The target is an HTH arsR-type domain-containing protein from Halobacteria: MAAETAHTTPDPDEKDLEQYVDQRLFNDSMGTLADHTARKAALGDERRYAILFLLWEREEVARKELAAAIDDDSFDLSHHLGELVDVGLVARVGAPEDGDGRQTFYKITHLGCQEVDADFRNITGSDPSQ

The starting binder is an antibody Fv: VH: QVQLQESGPGLVKPSETLSLTCTVSGFSVNILFWHWVRQAPGKGLEWLGVIFGSIIKFYNTPFTSRLTISVDTSKNQFSLKLSSVTAADTAVYYCARSIRQAFDHWGQGTLVTVSS VL: EIVLTQSPDFQSVTPKEKVTITCRASQSVGSSLHWYQQKPDQSPKLLIKHASTLESGIPSRFSGSGSGTDFTLTINSLEAEDAATYYCQQGRGSPLTFGQGTKLEIK

Predicted complex (target, then binder):
Amino acid sequence: MAAETAHTTPDPDEKDLEQYVDQRLFNDSMGTLADHTARKAALGDERRYAILFLLWEREEVARKELAAAIDDDSFDLSHHLGELVDVGLVARVGAPEDGDGRQTFYKITHLGCQEVDADFRNITGSDPSQ
Amino acid sequence: QVQLQESGPGLVKPSETLSLTCTVSGFSVNILFWHWVRQAPGKGLEWLGVIFGSIIKFYNTPFTSRLTISVDTSKNQFSLKLSSVTAADTAVYYCARSIRQAFDHWGQGTLVTVSS
Amino acid sequence: EIVLTQSPDFQSVTPKEKVTITCRASQSVGSSLHWYQQKPDQSPKLLIKHASTLESGIPSRFSGSGSGTDFTLTINSLEAEDAATYYCQQGRGSPLTFGQGTKLEIK
Repeated sequence: MAAETAHTTPDPDEKDLEQYVDQRLFNDSMGTLADHTARKAALGDERRYAILFLLWEREEVARKELAAAIDDDSFDLSHHLGELVDVGLVARVGAPEDGDGRQTFYKITHLGCQEVDADFRNITGSDPSQ
Repeated sequence: QVQLQESGPGLVKPSETLSLTCTVSGFSVNILFWHWVRQAPGKGLEWLGVIFGSIIKFYNTPFTSRLTISVDTSKNQFSLKLSSVTAADTAVYYCARSIRQAFDHWGQGTLVTVSS
Repeated sequence: EIVLTQSPDFQSVTPKEKVTITCRASQSVGSSLHWYQQKPDQSPKLLIKHASTLESGIPSRFSGSGSGTDFTLTINSLEAEDAATYYCQQGRGSPLTFGQGTKLEIK
């Protein structure tokens, strides 16, 4: 083995650690550690979590209805919805088409429901399906 | 366990404001969704509105100009104000909690009569 | 607004009969359809949530089925205490709406 590789390399290889955890937790799933941590990061915003929680309750809501229910000009609804969609916790339903009366809807995904169910149980001590 | 209790005047004059409070015990009013539902005598159930947190509110369409739902976190209460009432607003008023849009806990209900 | 139409409006039933109440939605509500029992001078009581899930503490003679627009509440072997008014409620659309109710009486 080359001495410079064995003795000067060892920046801890983050890929080895992440790969180890990925294999232990996600080996038989379609998910990855990176996807999981991206979802947790998306949920680290109070406003964004509140939107996910609202969709957990109501399952599917029109974009216009969400905007009307939130009376706060500093609330960037489109940004937060985009972040939730990007990590798979929310799905955009219906094409965003203008001119024929179609509306854009947002729906919680199965994964989104699982995240909130787990948090509800951990925070309240109650099973939300009870 | 979770309990909801409505309180407020049982008689309100026409054109005045109906004001009710729901006291929640056994669970934080800051979590989940809190609703007002009413039932006119001998009639069915009518959803009025819901509050989540202090800023997210949905009102049934006929009530958007007259109805205010609010939360008092320090007392673990949420409240209803319905302005410009008429005899048509005479009903039993219920507060209720929902989980995924199913009303799993209800108050006992309070009759409010609108009469001169 | 999603209109829920229940059938029948009223039914007089004999104990131990099987009773079926229907709820039809004017547009799809998926599985977001819930059933309540209300006895005179009492608040509504959740029986079935999400079309078919029995609420904790509710007797197993109650069951729910359906999805989309057509839903059914079934009481297998009716008991005297089941005399009440039954309501369906949808949670898919805003505003939340209830059916007009079905009153069951004991013969």

The site is largely helical, with a hydrophobic patch around Ala50, Phe53 and Leu54 beside a charged region formed by Glu57, Arg58, Glu59, Glu60 and Glu65. Target residues carry no prefix, while H: and L: mark the antibody's heavy and light chains, each numbered sequentially. At the start, CDR-H1 and CDR-H2 cover the patch and CDR-H3 hydrogen-bonds to Glu57. All structures and binding outcomes here are a model's predictions, and none comes from experiment.

The first mutant combines H:F52Y, H:I56V and L:R92E. H:Phe52 rests on Ala50 and Phe53, H:Ile56 meets Leu54, and L:Arg92 grazes Arg58 and Glu60. Predicted binding is far worse than for the starting design, which remains the current lead. The model finds no reliable placement. A hydroxyl or lost packing in the hydrophobic patch could be responsible, as could an acid near Glu60.

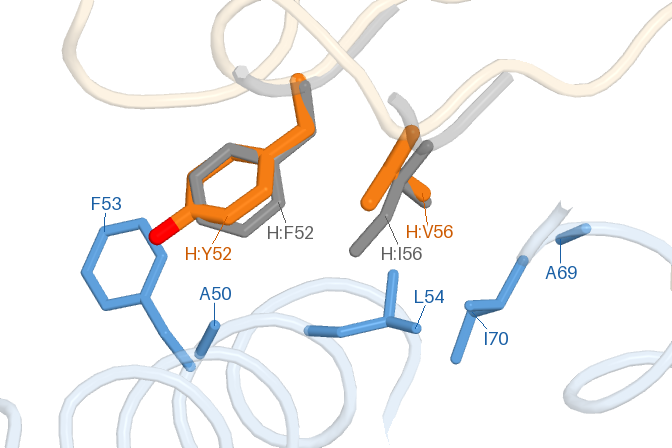
H:F52Y and H:I56V are overlaid on the earlier pose near Ala50, Phe53 and Leu54, with old side chains gray, new ones orange and target residues blue. Throughout, dashed lines are the polar contacts of just the one model drawn; the description keeps to bonds found in a majority of the models.

H:F58L replaces a CDR-H2 ring lying against Leu54, Arg58, Glu65 and Ala69. This mutant is predicted to bind better and becomes the current lead. Leucine keeps all those neighbours except Arg58, which also loses its hydrogen bond to L:Ser94. Meanwhile H:Ile55 gains Glu46 and Ala50, and H:Ile56 gains Ala50, suggesting that the smaller side chain lets the loop settle against the helix.

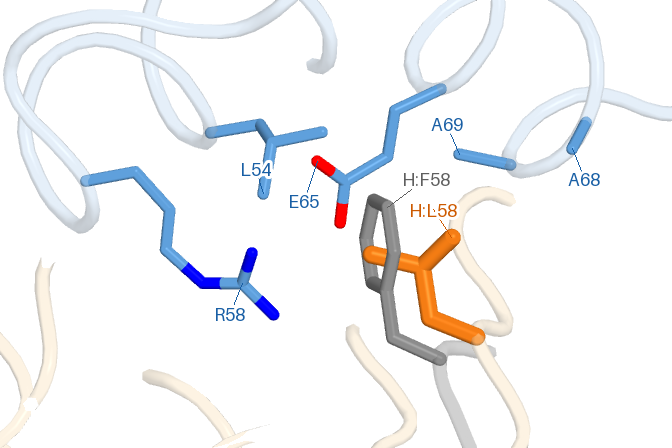
H:F58L is shown with Leu54, Arg58, Glu65 and Ala69.

The next mutant carries H:L58Y, H:Q101N and L:S94D. H:Leu58 contacts Leu54, Glu65 and Ala69; H:Gln101 in CDR-H3 leans on Glu57 and Arg58, with a backbone hydrogen bond to the former; and L:Ser94 in CDR-L3 hydrogen-bonds to Glu65. By the model, it is far less likely to bind than the current lead, and its position is uncertain. Aspartate may repel Glu65 and tyrosine may crowd CDR-H2, but their effects cannot be separated here.

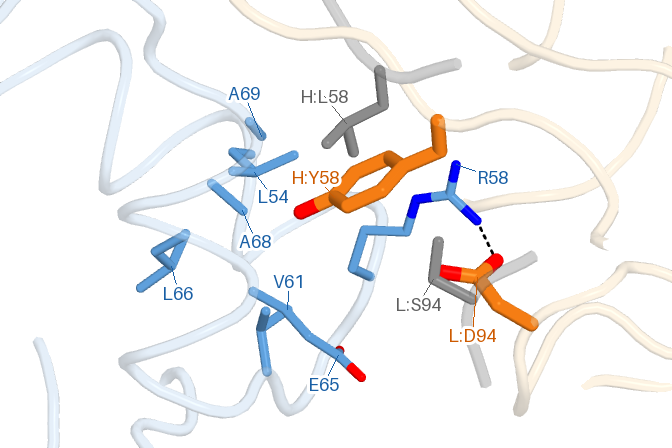
H:L58Y and L:S94D appear beside Leu54, Arg58, Glu65 and Ala69.

H:F33W, H:Q101H and L:K49S are made together. H:Phe33 in CDR-H1 sits against Phe53, Leu54 and Glu57, H:Gln101 adjoins Glu57 and Arg58, and the framework residue L:Lys49 just reaches Gln130. The combination is predicted to bind much worse. No dependable contacts emerge, though two bulkier residues around Glu57 could overfill the centre of the interface.

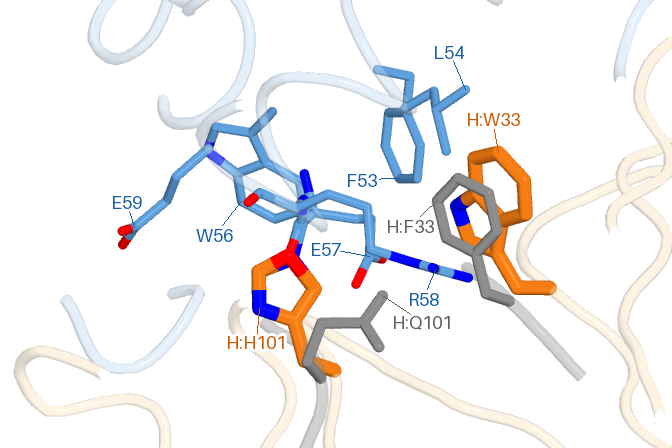
H:Q101H and H:F33W are drawn with Phe53, Leu54, Glu57 and Arg58.

Another mutant joins H:F33Y to H:V50D and L:L96W. Besides the ring on Phe53, Leu54 and Glu57, it alters two neighbours of Arg58: H:Val50 in CDR-H2 brushes it, and L:Leu96 in CDR-L3 packs against it. The model rates binding as far less likely and settles on no arrangement. Burying an acid or forcing in larger rings may cost more than any attraction to Arg58 returns.

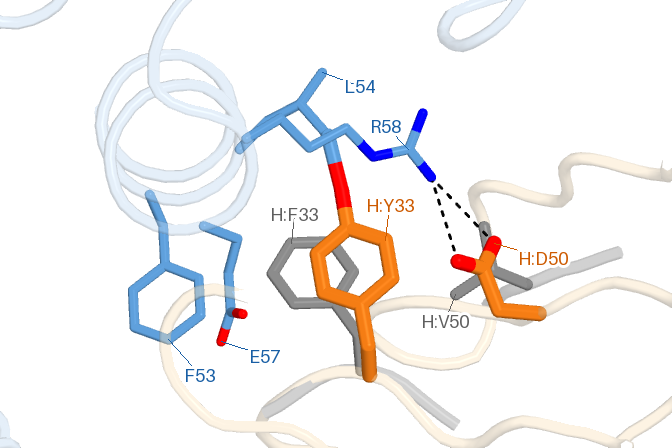
H:F33Y and H:V50D are shown near Phe53, Leu54, Glu57 and Arg58.

L:S94A alone removes the hydroxyl that bonds to Glu65. Predicted binding becomes much worse. There is no trustworthy structure to inspect, but the result suggests that the current lead depends on having a polar partner for Glu65.

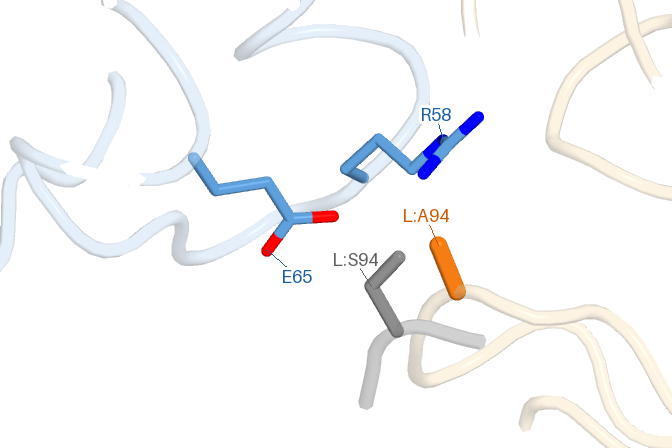
L:S94A appears with Arg58 and Glu65.

H:L58Y, now by itself, replaces the leucine on Leu54, Glu65 and Ala69. This mutant is far less likely to bind, by the model, which cannot place it with confidence. Leucine thus outperforms both phenylalanine and tyrosine, consistent with limited room at this position.

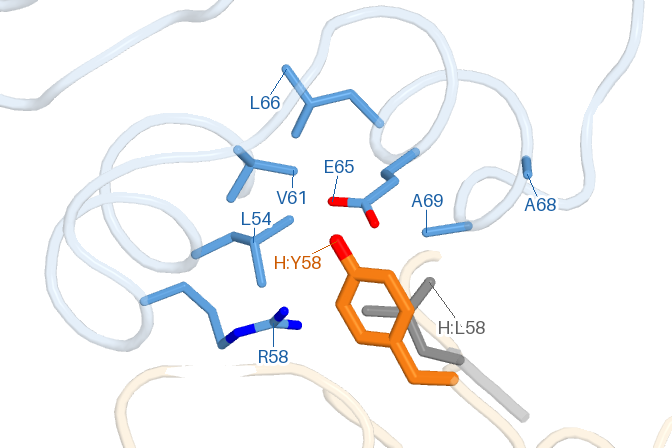
H:L58Y is drawn among Leu54, Arg58, Glu65 and Ala69.

L:K49W changes the framework lysine that lightly touches Gln130, the target's last residue. The prediction is for much worse binding, with no well-defined complex. So marginal a contact does not explain so large a loss.

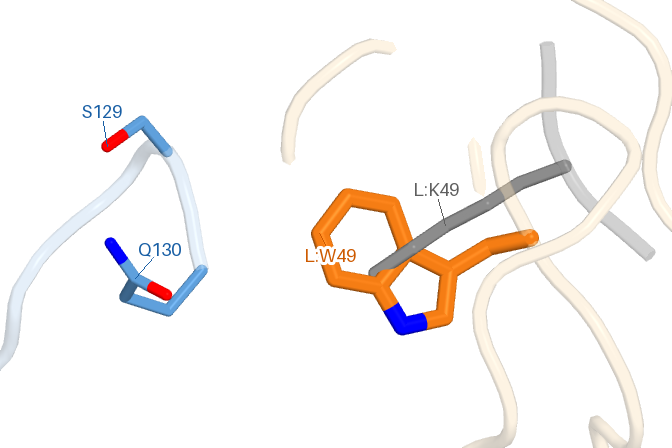
L:K49W is shown beside Ser129 and Gln130.

H:I56M alters a CDR-H2 residue that, in the current lead, nestles among Ala50, Leu54, Ala69 and Ile70. The mutant is predicted to bind worse. Methionine loses Leu54, H:Phe52 shifts from Phe53 to Leu54, and H:Ile55 leaves Glu46 and Ala50. The branched isoleucine probably braces the loop better than a flexible chain does.

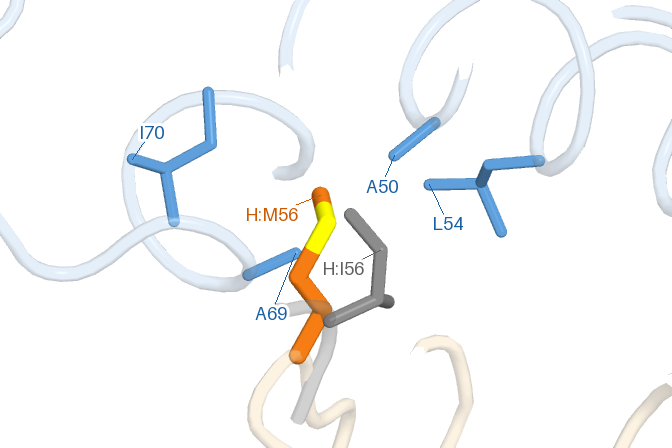
H:I56M appears with Ala50, Leu54, Ala69 and Ile70.

In CDR-L1, L:Q27Y replaces a glutamine that skims Asp98, outside the main site. The model finds binding less likely. Tyrosine does lie against Pro96 and Asp98, so the added contact brings no net benefit, and the cause of the decline is unclear.

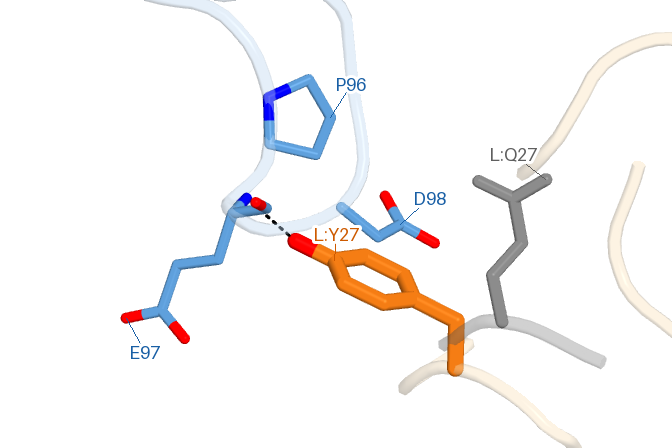
L:Q27Y is drawn with Pro96, Glu97 and Asp98.

H:Q101G removes the side chain resting on Glu57 and Arg58. Predicted binding improves, and this mutant, which retains H:F58L, becomes the current lead. Glycine preserves the backbone hydrogen bond to Glu57, while H:Ile99 gains packing against Trp56 and H:Arg100 loses a bond to that residue's backbone. The main chain seems to be what matters here, and dropping the side chain may ease its approach. That reading also fits the asparagine and histidine mutants, although both carry other mutations.

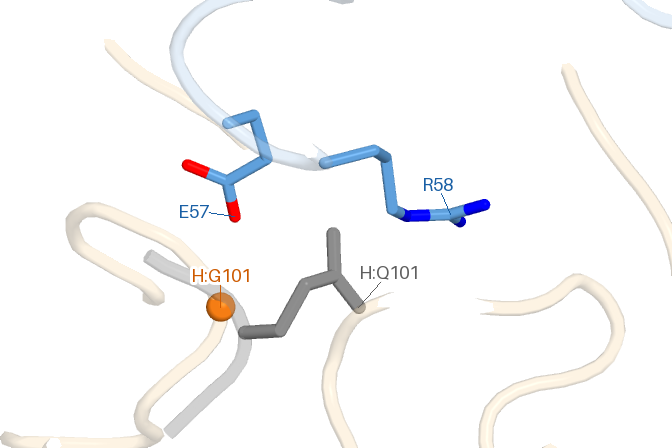
H:Q101G is shown next to Glu57 and Arg58.

L:P95H replaces a CDR-L3 proline with no persistent target contact. Predicted binding is essentially unchanged, and the current lead stands. Histidine only grazes Arg58 and Glu65, but L:Ser32 now hydrogen-bonds to Glu59 and the L:Gly93 backbone to Arg58. These gains may be offset by lost packing of H:Ile31 on Ile123, H:Ile56 on Ala69 and H:Ile99 on Trp56.

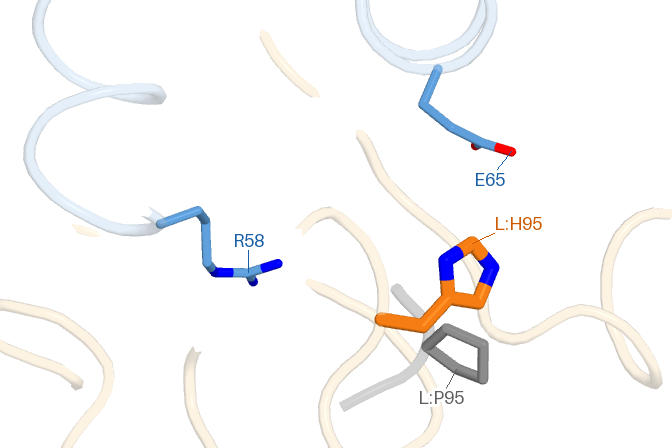
L:P95H appears beside Arg58 and Glu65.

H:F52M exchanges the ring that covers Ala50 and Phe53. By the model, the mutant is about as likely to bind, and it is not carried forward. Methionine reaches the same residues, implying that hydrophobic bulk matters more here than aromaticity.

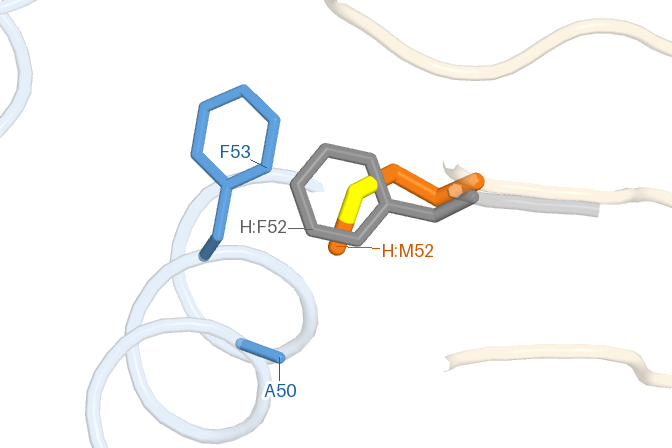
H:F52M is drawn with Ala50 and Phe53.

L:R92Y, L:S94A and L:P95H together alter CDR-L3. In the current lead, L:Arg92 forms a salt bridge with Glu60, L:Ser94 bonds to Glu65, and L:Pro95 makes no lasting contact. The mutant is predicted to bind better and becomes the current lead. L:Tyr92 lies along Glu59 and Glu60 and hydrogen-bonds to the latter. L:Ala94 touches Glu65 and bonds to Arg58 through its backbone, while L:His95 takes over the hydrogen bond to Glu65. The bonds from L:Ser32 to Glu59 and L:Gly93 to Arg58 appear again, and H:Ile99 loses Trp56. Histidine plausibly compensates for the missing serine hydroxyl, which would explain why alanine is now tolerated, but no single mutation can be credited with the gain.

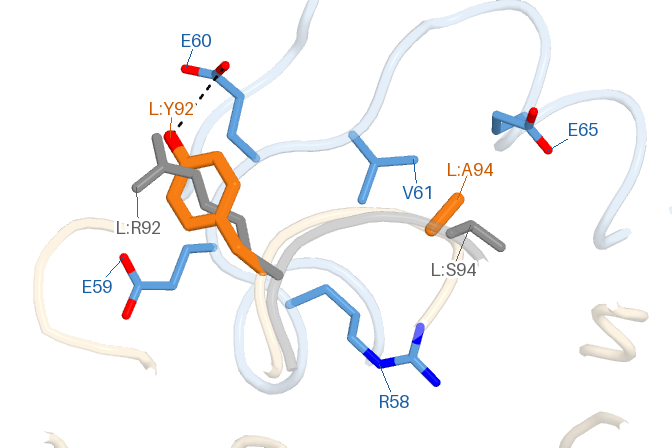
L:R92Y and L:S94A are shown with Arg58, Glu59, Glu60 and Glu65.

The best design overall carries H:F58L, H:Q101G, L:R92Y, L:S94A and L:P95H. It has a confidently modelled interface and is predicted to bind far better than the starting antibody.

Its sequence is: VH: QVQLQESGPGLVKPSETLSLTCTVSGFSVNILFWHWVRQAPGKGLEWLGVIFGSIIKLYNTPFTSRLTISVDTSKNQFSLKLSSVTAADTAVYYCARSIRGAFDHWGQGTLVTVSS VL: EIVLTQSPDFQSVTPKEKVTITCRASQSVGSSLHWYQQKPDQSPKLLIKHASTLESGIPSRFSGSGSGTDFTLTINSLEAEDAATYYCQQGYGAHLTFGQGTKLEIK

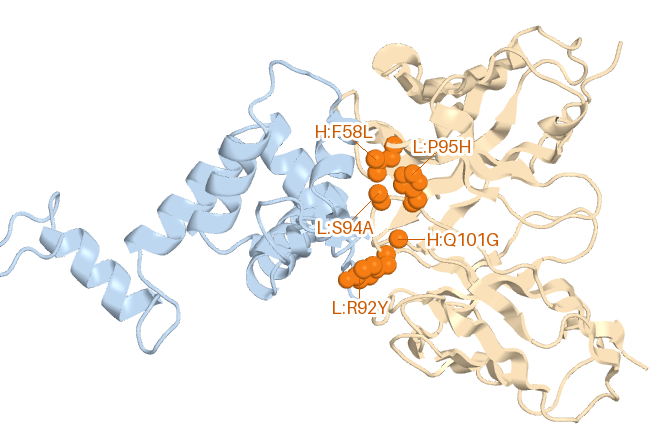
The whole complex shows the target in pale blue and the binder in pale orange, with mutated side chains as orange spheres.

On this target, the predictions favor hydrophobic cover for the helical patch: H:Leu32 and H:Phe33 on Phe53, phenylalanine or methionine at H:52, isoleucine at H:55 and H:56, and leucine in preference to an aromatic ring at H:58. At Glu57 they favor hydrogen bonds from H:Ser98 and the CDR-H3 backbone, with glycine at H:101. For the remaining charged residues, they favor a CDR-L3 that offers backbone bonds to Arg58 and, in combination, tyrosine at L:92, alanine at L:94 and histidine at L:95. They disfavor leaving Glu65 without a hydrogen-bond donor, placing methionine at H:56, and adding large aromatics at the peripheral positions L:27 and L:49.